The target is a DUF2497 domain-containing protein from Alphaproteobacteria.

Target sequence: MVNKTKEILSKETAIAVKAELAKYADTFAVEDTQKILKEVVNKVASDLLKKWLNENIDKVAREILREELDKTIRKQLAKNRKK

Starting minibinder sequence: DSILDFIINYYKDEVIGEMDDYIDKWVEILEKIQKKFKKEEKKDGKKKPSKKDKKKLVDILADILVDLLEEFLEKVIKGLKEFLKAIIKILLNN

This is the structural model for those sequences.
């Protein structure tokens, strides 16, 4: 495997996901627990994604805006120089 | 500034609205793995998996869930970039 996915989630977060699912190890192995798997996965995924968005989305958006505004300003300046 | 906060919160709400559809698909993937584990248990004639088998199942489910979460967040970041680029174009044309 040469292709590596960029790690957006910290290794602490991956450990936390494993720890949360481990609480239900006995439950997941039993045949009649598919509803519990659905409930646990929904909770873990939803809570983690909401936390990530609340903690990170503002910073990411501001970084993107700086980059795109800088590109736009450089285009404007290059256009003016041609005159 | 309050306009930027509104734009960011709007996009955040759109992502939250899409999350359930993605999570439902992830649940289906993980349920197939759980069913495979139970099917192999029946072939061995075991009714109760060992402690090691339970841990192996959890480790597999967690690793896959983490990968799916990272893939979703990559799409969120790309979508945010395209959204903000479109807004900048609209603002500059006005």
């Amino acid at each position: 495997m040469v292709n590596k996915t960029k790690e957006i989630l910290s290794k602490e977060t991956a450990i936390a996901v494993k720890a949360e699912l481990a609480k239900y190890a006995d439950t997941f192995a039993v045949e009649d627990t598919q509803k519990i798997l659905k409930e646990v996965v929904n909770k873990v995924a939803s809570d983690l994604l909401k936390k990530w968005l609340n903690e990170n989305i503002d910073k990411v958006a501001r970084e993107i805006l700086r980059e795109e505004l800088d590109k736009t300003i450089r285009k404007q300046l290059a256009k003016n120089r041609k005159k | 500034d309050s306009i930027l906060d509104f734009i960011i919160n709007y996009y955040k709400d759109e992502v939250i609205g899409e999350m359930d559809d993605y999570i439902d698909k992830w649940v289906e993937i993980l349920e197939k793995i759980q069913k495979k584990f139970k099917k192999e248990e029946k072939k061995d004639g075991k009714k109760k998996p060992s402690k090691k088998d339970k841990k192996k199942l959890v480790d597999i489910l967690a690793d896959i869930l983490v990968d799916l979460l990272e893939e979703f967040l990559e799409k969120v970041i790309k979508g945010l970039k395209e959204f903000l680029k479109a807004i900048i174009k609209i603002l500059l044309n006005n």

All the structures and binding outcomes here are computed predictions, not measurements.

We begin with two changes to the binder, Leu30Arg and Leu57Val, and predicted affinity decreases sharply. In helix 1, Leu30 rests against target Val41; arginine trades that for target Leu37 and a hydrogen bond to the backbone of target Phe28. In helix 2, the shorter Val57 loses hold of that same phenylalanine. Lost hydrophobic packing is the likely cost. The starting sequence remains our template, the best design so far.

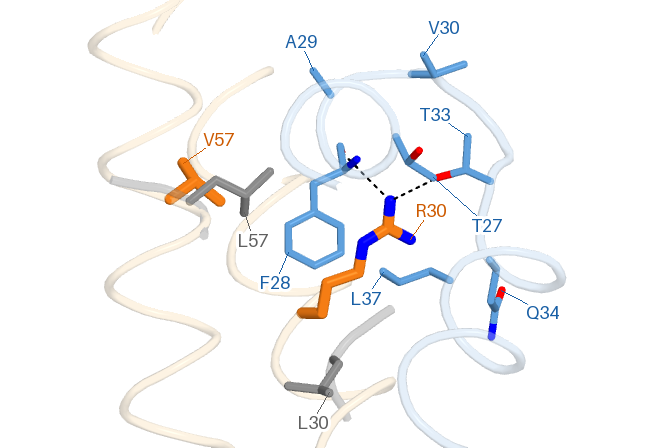
Leu30Arg and Leu57Val near target Phe28 and Leu37, with old side chains gray, new ones orange and target residues blue. In every panel, a dashed line is a polar contact in that particular model; some don't hold up in repeat predictions, and the text doesn't count them.

With Ile23Arg and Lys85Gly, the design is expected to be a weaker binder. Arg23 hydrogen-bonds to target Asn42, but nearby binder Trp26 loses target Ala45 and Leu49. Glycine, which generally destabilizes helices, also removes the contact between position 85 and target Glu68. We keep neither change.

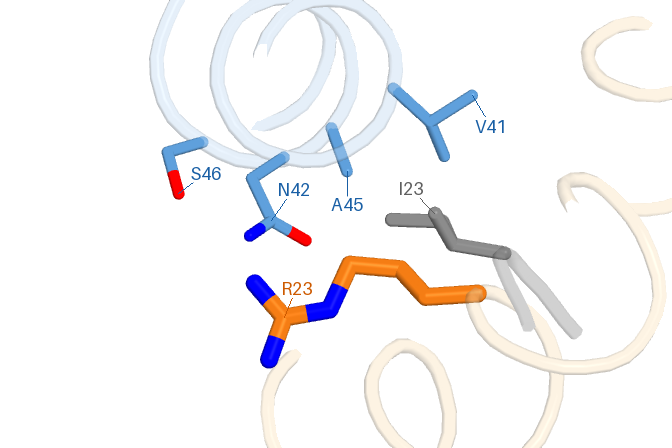
Ile23Arg beside target Val41, Asn42, Ala45 and Ser46.

Next come Leu69Met and Lys81Arg, both in helix 2, and predicted affinity increases. The flexible methionine stays among target Leu9, Ala45 and Leu49, exchanging Leu48 for Val17. Arg81 still lies against target Ile64 and adds salt bridges to Glu67 and Glu68, a sensible match for this acidic patch. Either change could be responsible, and both enter the template.

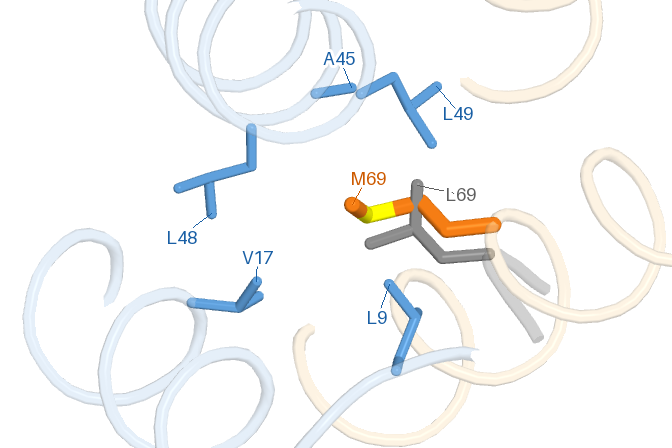
Leu69Met among target Leu9, Val17, Ala45, Leu48 and Leu49.

Now take Asp5Arg, Met69Arg and Leu80Gln: we expect a much weaker binder. The complex cannot be modelled reliably, so we can only reason from the old contacts. Asp5 pairs with target Arg62, which an arginine could repel. Met69 has nonpolar neighbors, as does Leu80, among target Ile57, Val60, Ala61 and Ile64. Burying charged or polar groups there is probably costly. The template stands.

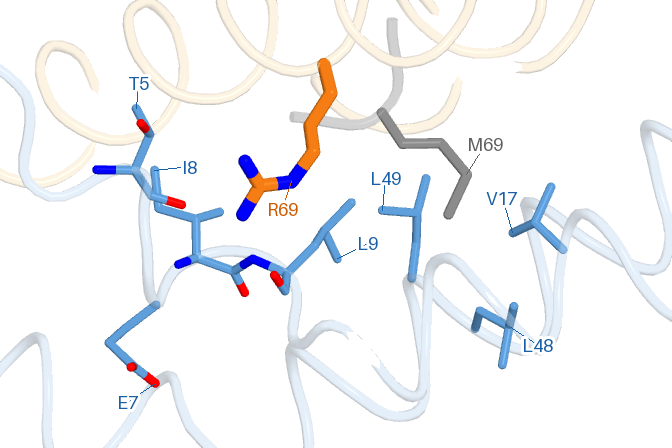
Met69Arg, laid onto the earlier design's pose, near target Leu9, Val17, Leu48 and Leu49.

Combining Lys35Asp, Val58Ala and Ala62Ile decreases predicted affinity. Val58 covers target Leu21, Ala22 and Ala25, whereas alanine reaches only Ala25. The larger Ile62 adds target Leu21 and Phe28, and Asp35 hydrogen-bonds to target Gln34. Moving bulk a turn along helix 2 may give a poorer fit despite these gains, and we leave all three behind.

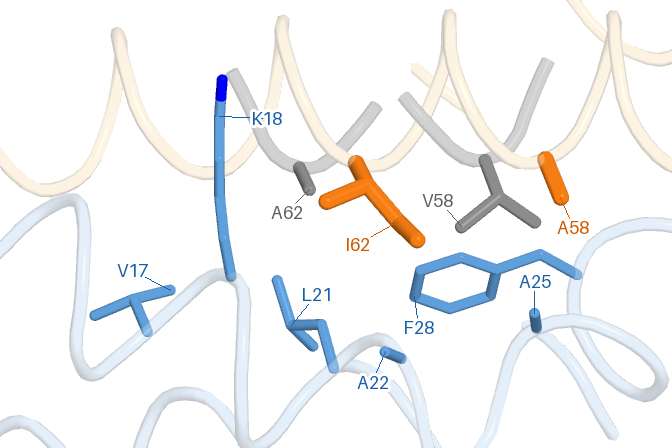
Val58Ala and Ala62Ile facing target Lys18, Leu21, Ala22, Ala25 and Phe28.

Asp24Glu with Val27Ala leaves predicted affinity essentially unchanged. The longer Glu24 forms a salt bridge with target Lys38, while Ala27 still touches target Lys38 and Val41. A gain in charge pairing might offset a smaller nonpolar surface, or both effects might be negligible. The template stays as it is.

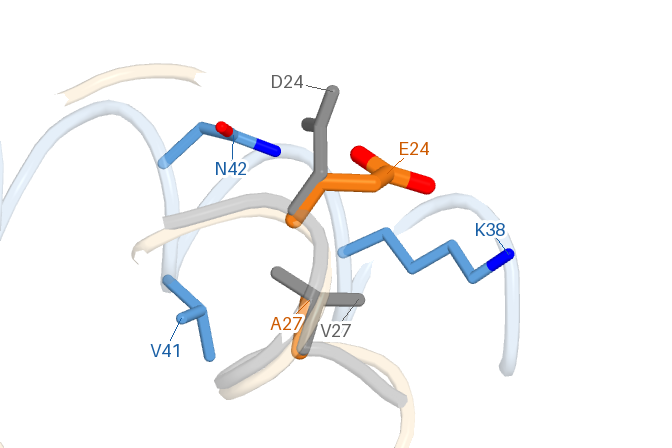
Val27Ala and Asp24Glu beside target Lys38, Val41 and Asn42.

A design carrying Ile23Val, Glu31Arg, Val66Ile and Leu84Ile is expected to bind more weakly. Arg31 pairs with target Asp32 but leaves Leu37, Ile66 adds target Lys18, and Ile84 adds target Leu65. Val23, meanwhile, no longer reaches target Ala45 and Ser46. That lost coverage could outweigh the additions, though we cannot single it out. None is retained.

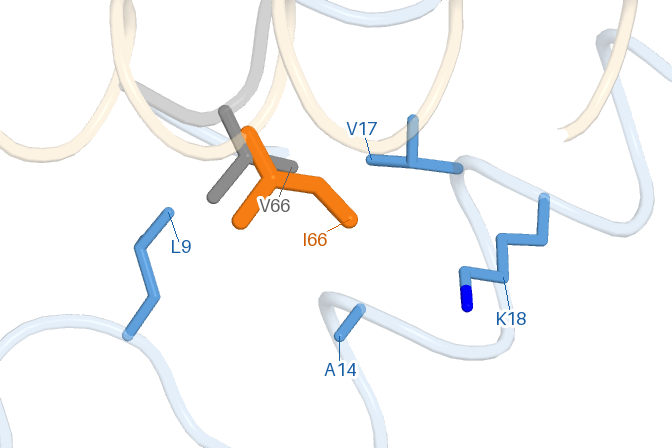
Val66Ile near target Leu9, Ala14, Val17 and Lys18.

What about Glu41Asp, Asp59Tyr and Lys85Glu? Predicted affinity decreases, so the template holds. Binder position 41 has little to do with the target in either form. Tyr59, however, forfeits a salt bridge to target Lys18, and Glu85 puts a negative charge beside target Glu68. Poorer charge matching is a plausible explanation.

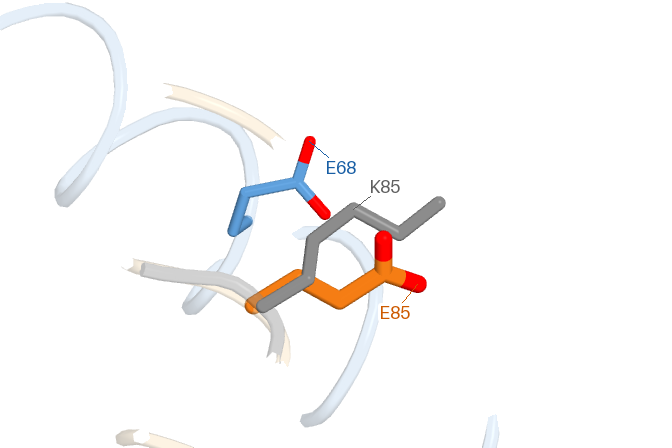
Lys85Glu next to target Glu68.

Ile77Leu, Lys78Leu and Arg81Leu together also lower predicted affinity. Leu77 keeps target Trp52 and Val60 but exchanges Ile8 for Val2, and position 78 has no consistent partner either way. Leu81 still touches target Ile64 and Glu68, but cannot form arginine's salt bridges. This suggests that the acidic patch wants charge as well as packing, and we discard the design.

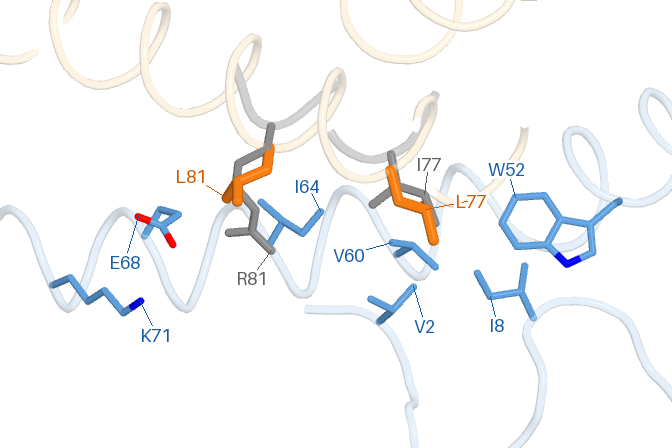
Ile77Leu and Arg81Leu with target Val2, Ile8, Trp52, Val60, Ile64 and Glu68.

With Phe72Asn, Leu80Val and Leu84Ile, we see a large decrease in predicted affinity. The small, polar Asn72 only grazes target Leu49, which phenylalanine covers. Val80 retains target Ala61 but loses Ile57, Val60 and Ile64, while Ile84 shifts from target Ala61 toward Leu65. The hydrophobic face of helix 2 seems to be hollowed out, and the template is unchanged.

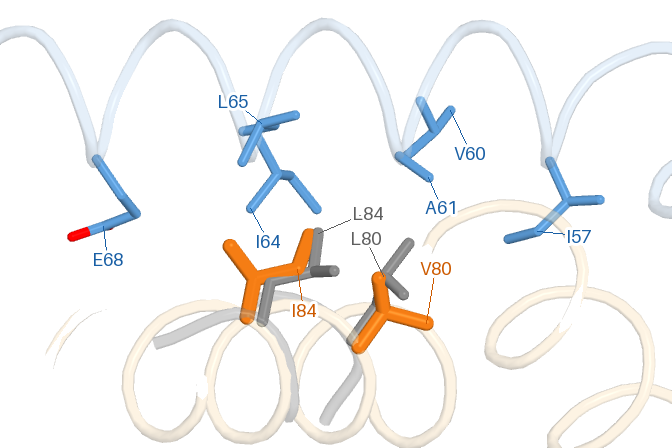
Leu80Val and Leu84Ile opposite target Ile57, Val60, Ala61, Ile64 and Leu65.

Now consider Lys12Arg, Glu31Tyr, Asp63Glu and Glu70Asn: this design is expected to be a stronger binder. Tyr31 keeps target Gln34 and Leu37, adds Thr33, and hydrogen-bonds to the Asp32 backbone. Asn70, whose amide can both donate and accept hydrogen bonds, engages the backbone of target Ile8 as well as Leu9. These gains may outweigh Arg12 losing a hydrogen bond to target Asn54 and Glu63 losing a salt bridge to target Lys18. All four join the template.

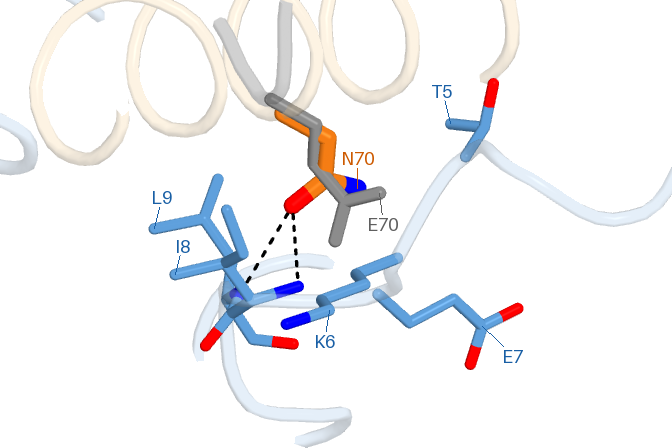
Glu70Asn alongside target Thr5 through Leu9.

Predicted affinity decreases steeply with Val15His, Lys54His, Glu74Met and Leu80Ile. His15 lets go of target Leu53, His54 lacks the salt bridge to target Asp26, and Ile80 loses target Val60 and Ile64. Met74 settles against target Ile8, apparently too little compensation. Isoleucine is as large as leucine, so its lost contacts point to the importance of shape. Nothing is carried forward.

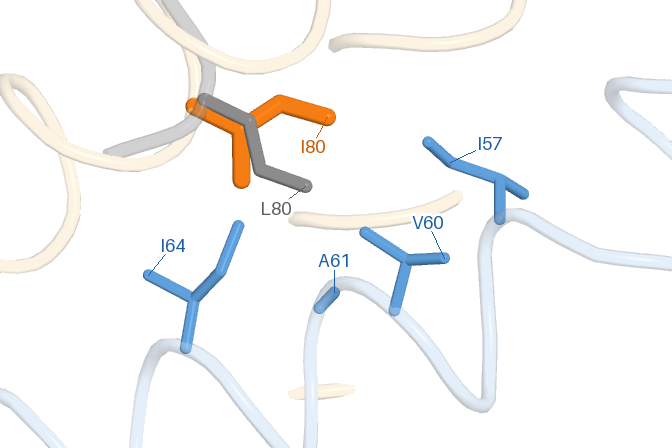
Leu80Ile facing target Ile57, Val60, Ala61 and Ile64.

The design with Leu61Val, Asn70Ala, Leu80Gln and Leu84Phe is expected to be a far weaker binder. Val61 falls short of target Phe28, and Ala70 gives up the hydrogen bonds to the target backbone. Gln80 still reaches target Ile57, Ala61 and Ile64, but offers a polar amide to nonpolar partners, probably a poor match. Phe84 adds target Leu65 without rescuing the design, so we keep the template.

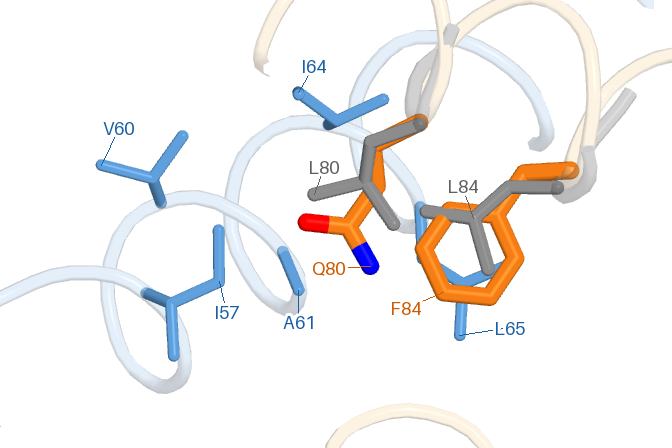
Leu80Gln and Leu84Phe near target Ile57, Val60, Ala61, Ile64 and Leu65.

Pairing Arg12Met with Val27Ala decreases predicted affinity, and the template stays. Met12 extends from target Leu53 to Ile57, and Ala27 keeps target Lys38 and Val41, so the direct contacts do not explain the result. Elsewhere, binder Val15, Ile16 and Met19 lose target Leu53, Lys50 and Ser46, respectively, which may reflect a shift in helix 1.

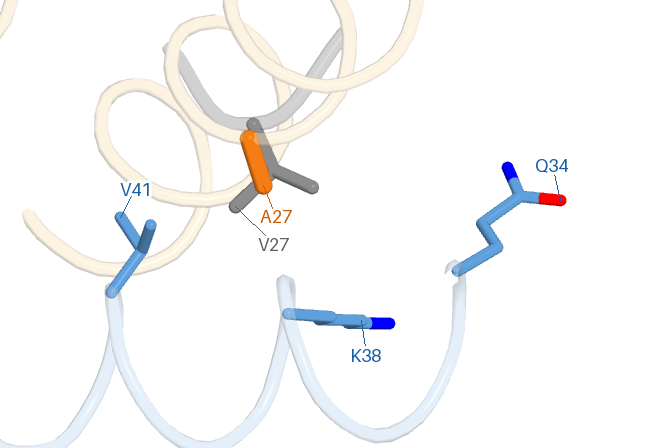
Val27Ala near target Gln34, Lys38 and Val41.

When Arg12Met comes with Asp1Asn and Ile8Leu instead, predicted affinity increases. Met12 again spans target Leu53 and Ile57, while Leu8 gives up that isoleucine and Asn1 remains marginal. Binder Leu73 gains target Leu53 and binder Leu84 gains target Leu65, although binder Asp5 loses its salt bridge. Rearranged hydrophobic packing may account for the gain, but methionine appears in opposite outcomes, so we cannot credit it alone. This becomes the template.

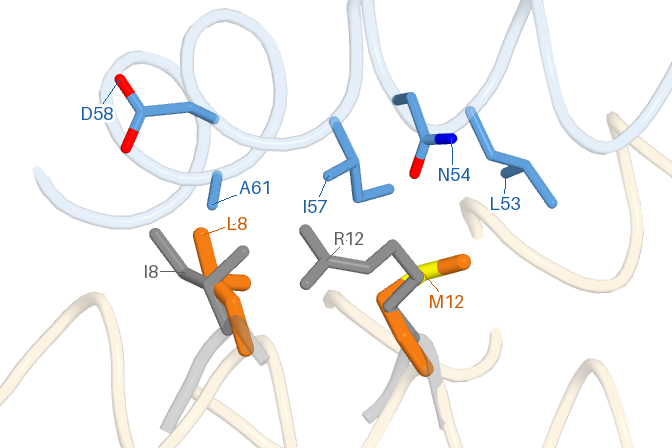
Ile8Leu and Arg12Met beside target Leu53, Asn54, Ile57, Asp58 and Ala61.

From Tyr31Lys, Leu65Ile and Leu92Lys, we expect a weaker binder. Lys31 keeps target Gln34 and Leu37 but loses Asp32 and Thr33, including the backbone hydrogen bond. Ile65 exchanges target Val41 for Leu21, and position 92 stays at the fringe. The result is consistent with a useful role for tyrosine, without isolating it, and we set these changes aside.

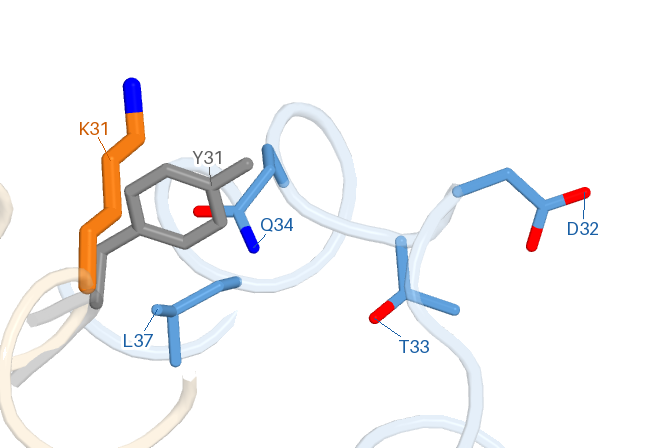
Tyr31Lys with target Asp32, Thr33, Gln34 and Leu37.

With Lys54Glu, Asn70Glu and Leu73Ile, predicted affinity decreases. Reversing the charge at binder position 54 removes its salt bridge to target Asp26. Glu70 touches target Leu9 but lacks asparagine's backbone hydrogen bonds here, and Ile73 loses target Leu53. Any of these losses could contribute, and none of the changes is kept.

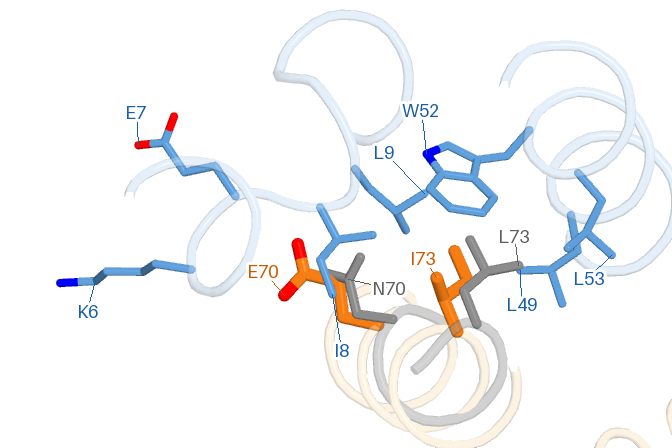
Leu73Ile and Asn70Glu near target Ile8, Leu9, Leu49, Trp52 and Leu53.

The best design overall therefore carries Asp1Asn, Ile8Leu, Lys12Met, Glu31Tyr, Asp63Glu, Leu69Met, Glu70Asn and Lys81Arg, and is expected to be a much stronger binder than the starting one.

Final sequence: NSILDFILNYYMDEVIGEMDDYIDKWVEILYKIQKKFKKEEKKDGKKKPSKKDKKKLVDILAEILVDLMNEFLEKVIKGLREFLKAIIKILLNN

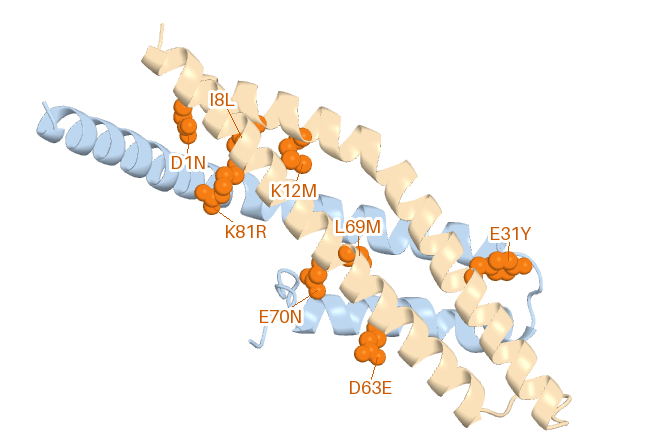
The whole final complex, with the target pale blue, the binder pale orange and side chains that differ from the start as orange spheres.

So what does this target want? The predictions favor a long hydrophobic face across both binder helices. Helix 1 supplies Met19, Ile23, Trp26 and Leu30. Helix 2 sets Leu57 and Leu61 against target Phe28, places Met69, Phe72 and Leu73 around target Leu49, and continues through its own Ile77, Leu80 and Leu84. Leucine looks especially worth keeping at 80: every design replacing it has far lower predicted affinity, though always alongside other changes.

Around that face, the predictions favor binder side chains that hydrogen-bond to the target's loop backbones, as Tyr31 and Asn70 do. They also favor complementary charges: binder Lys54 for target Asp26, binder Asp59 for target Lys18, and binder Arg81 for target Glu67 and Glu68. They disfavor putting polar or charged groups into the hydrophobic face, shortening side chains until they lose their partners, and placing an acid beside the target's acidic patch.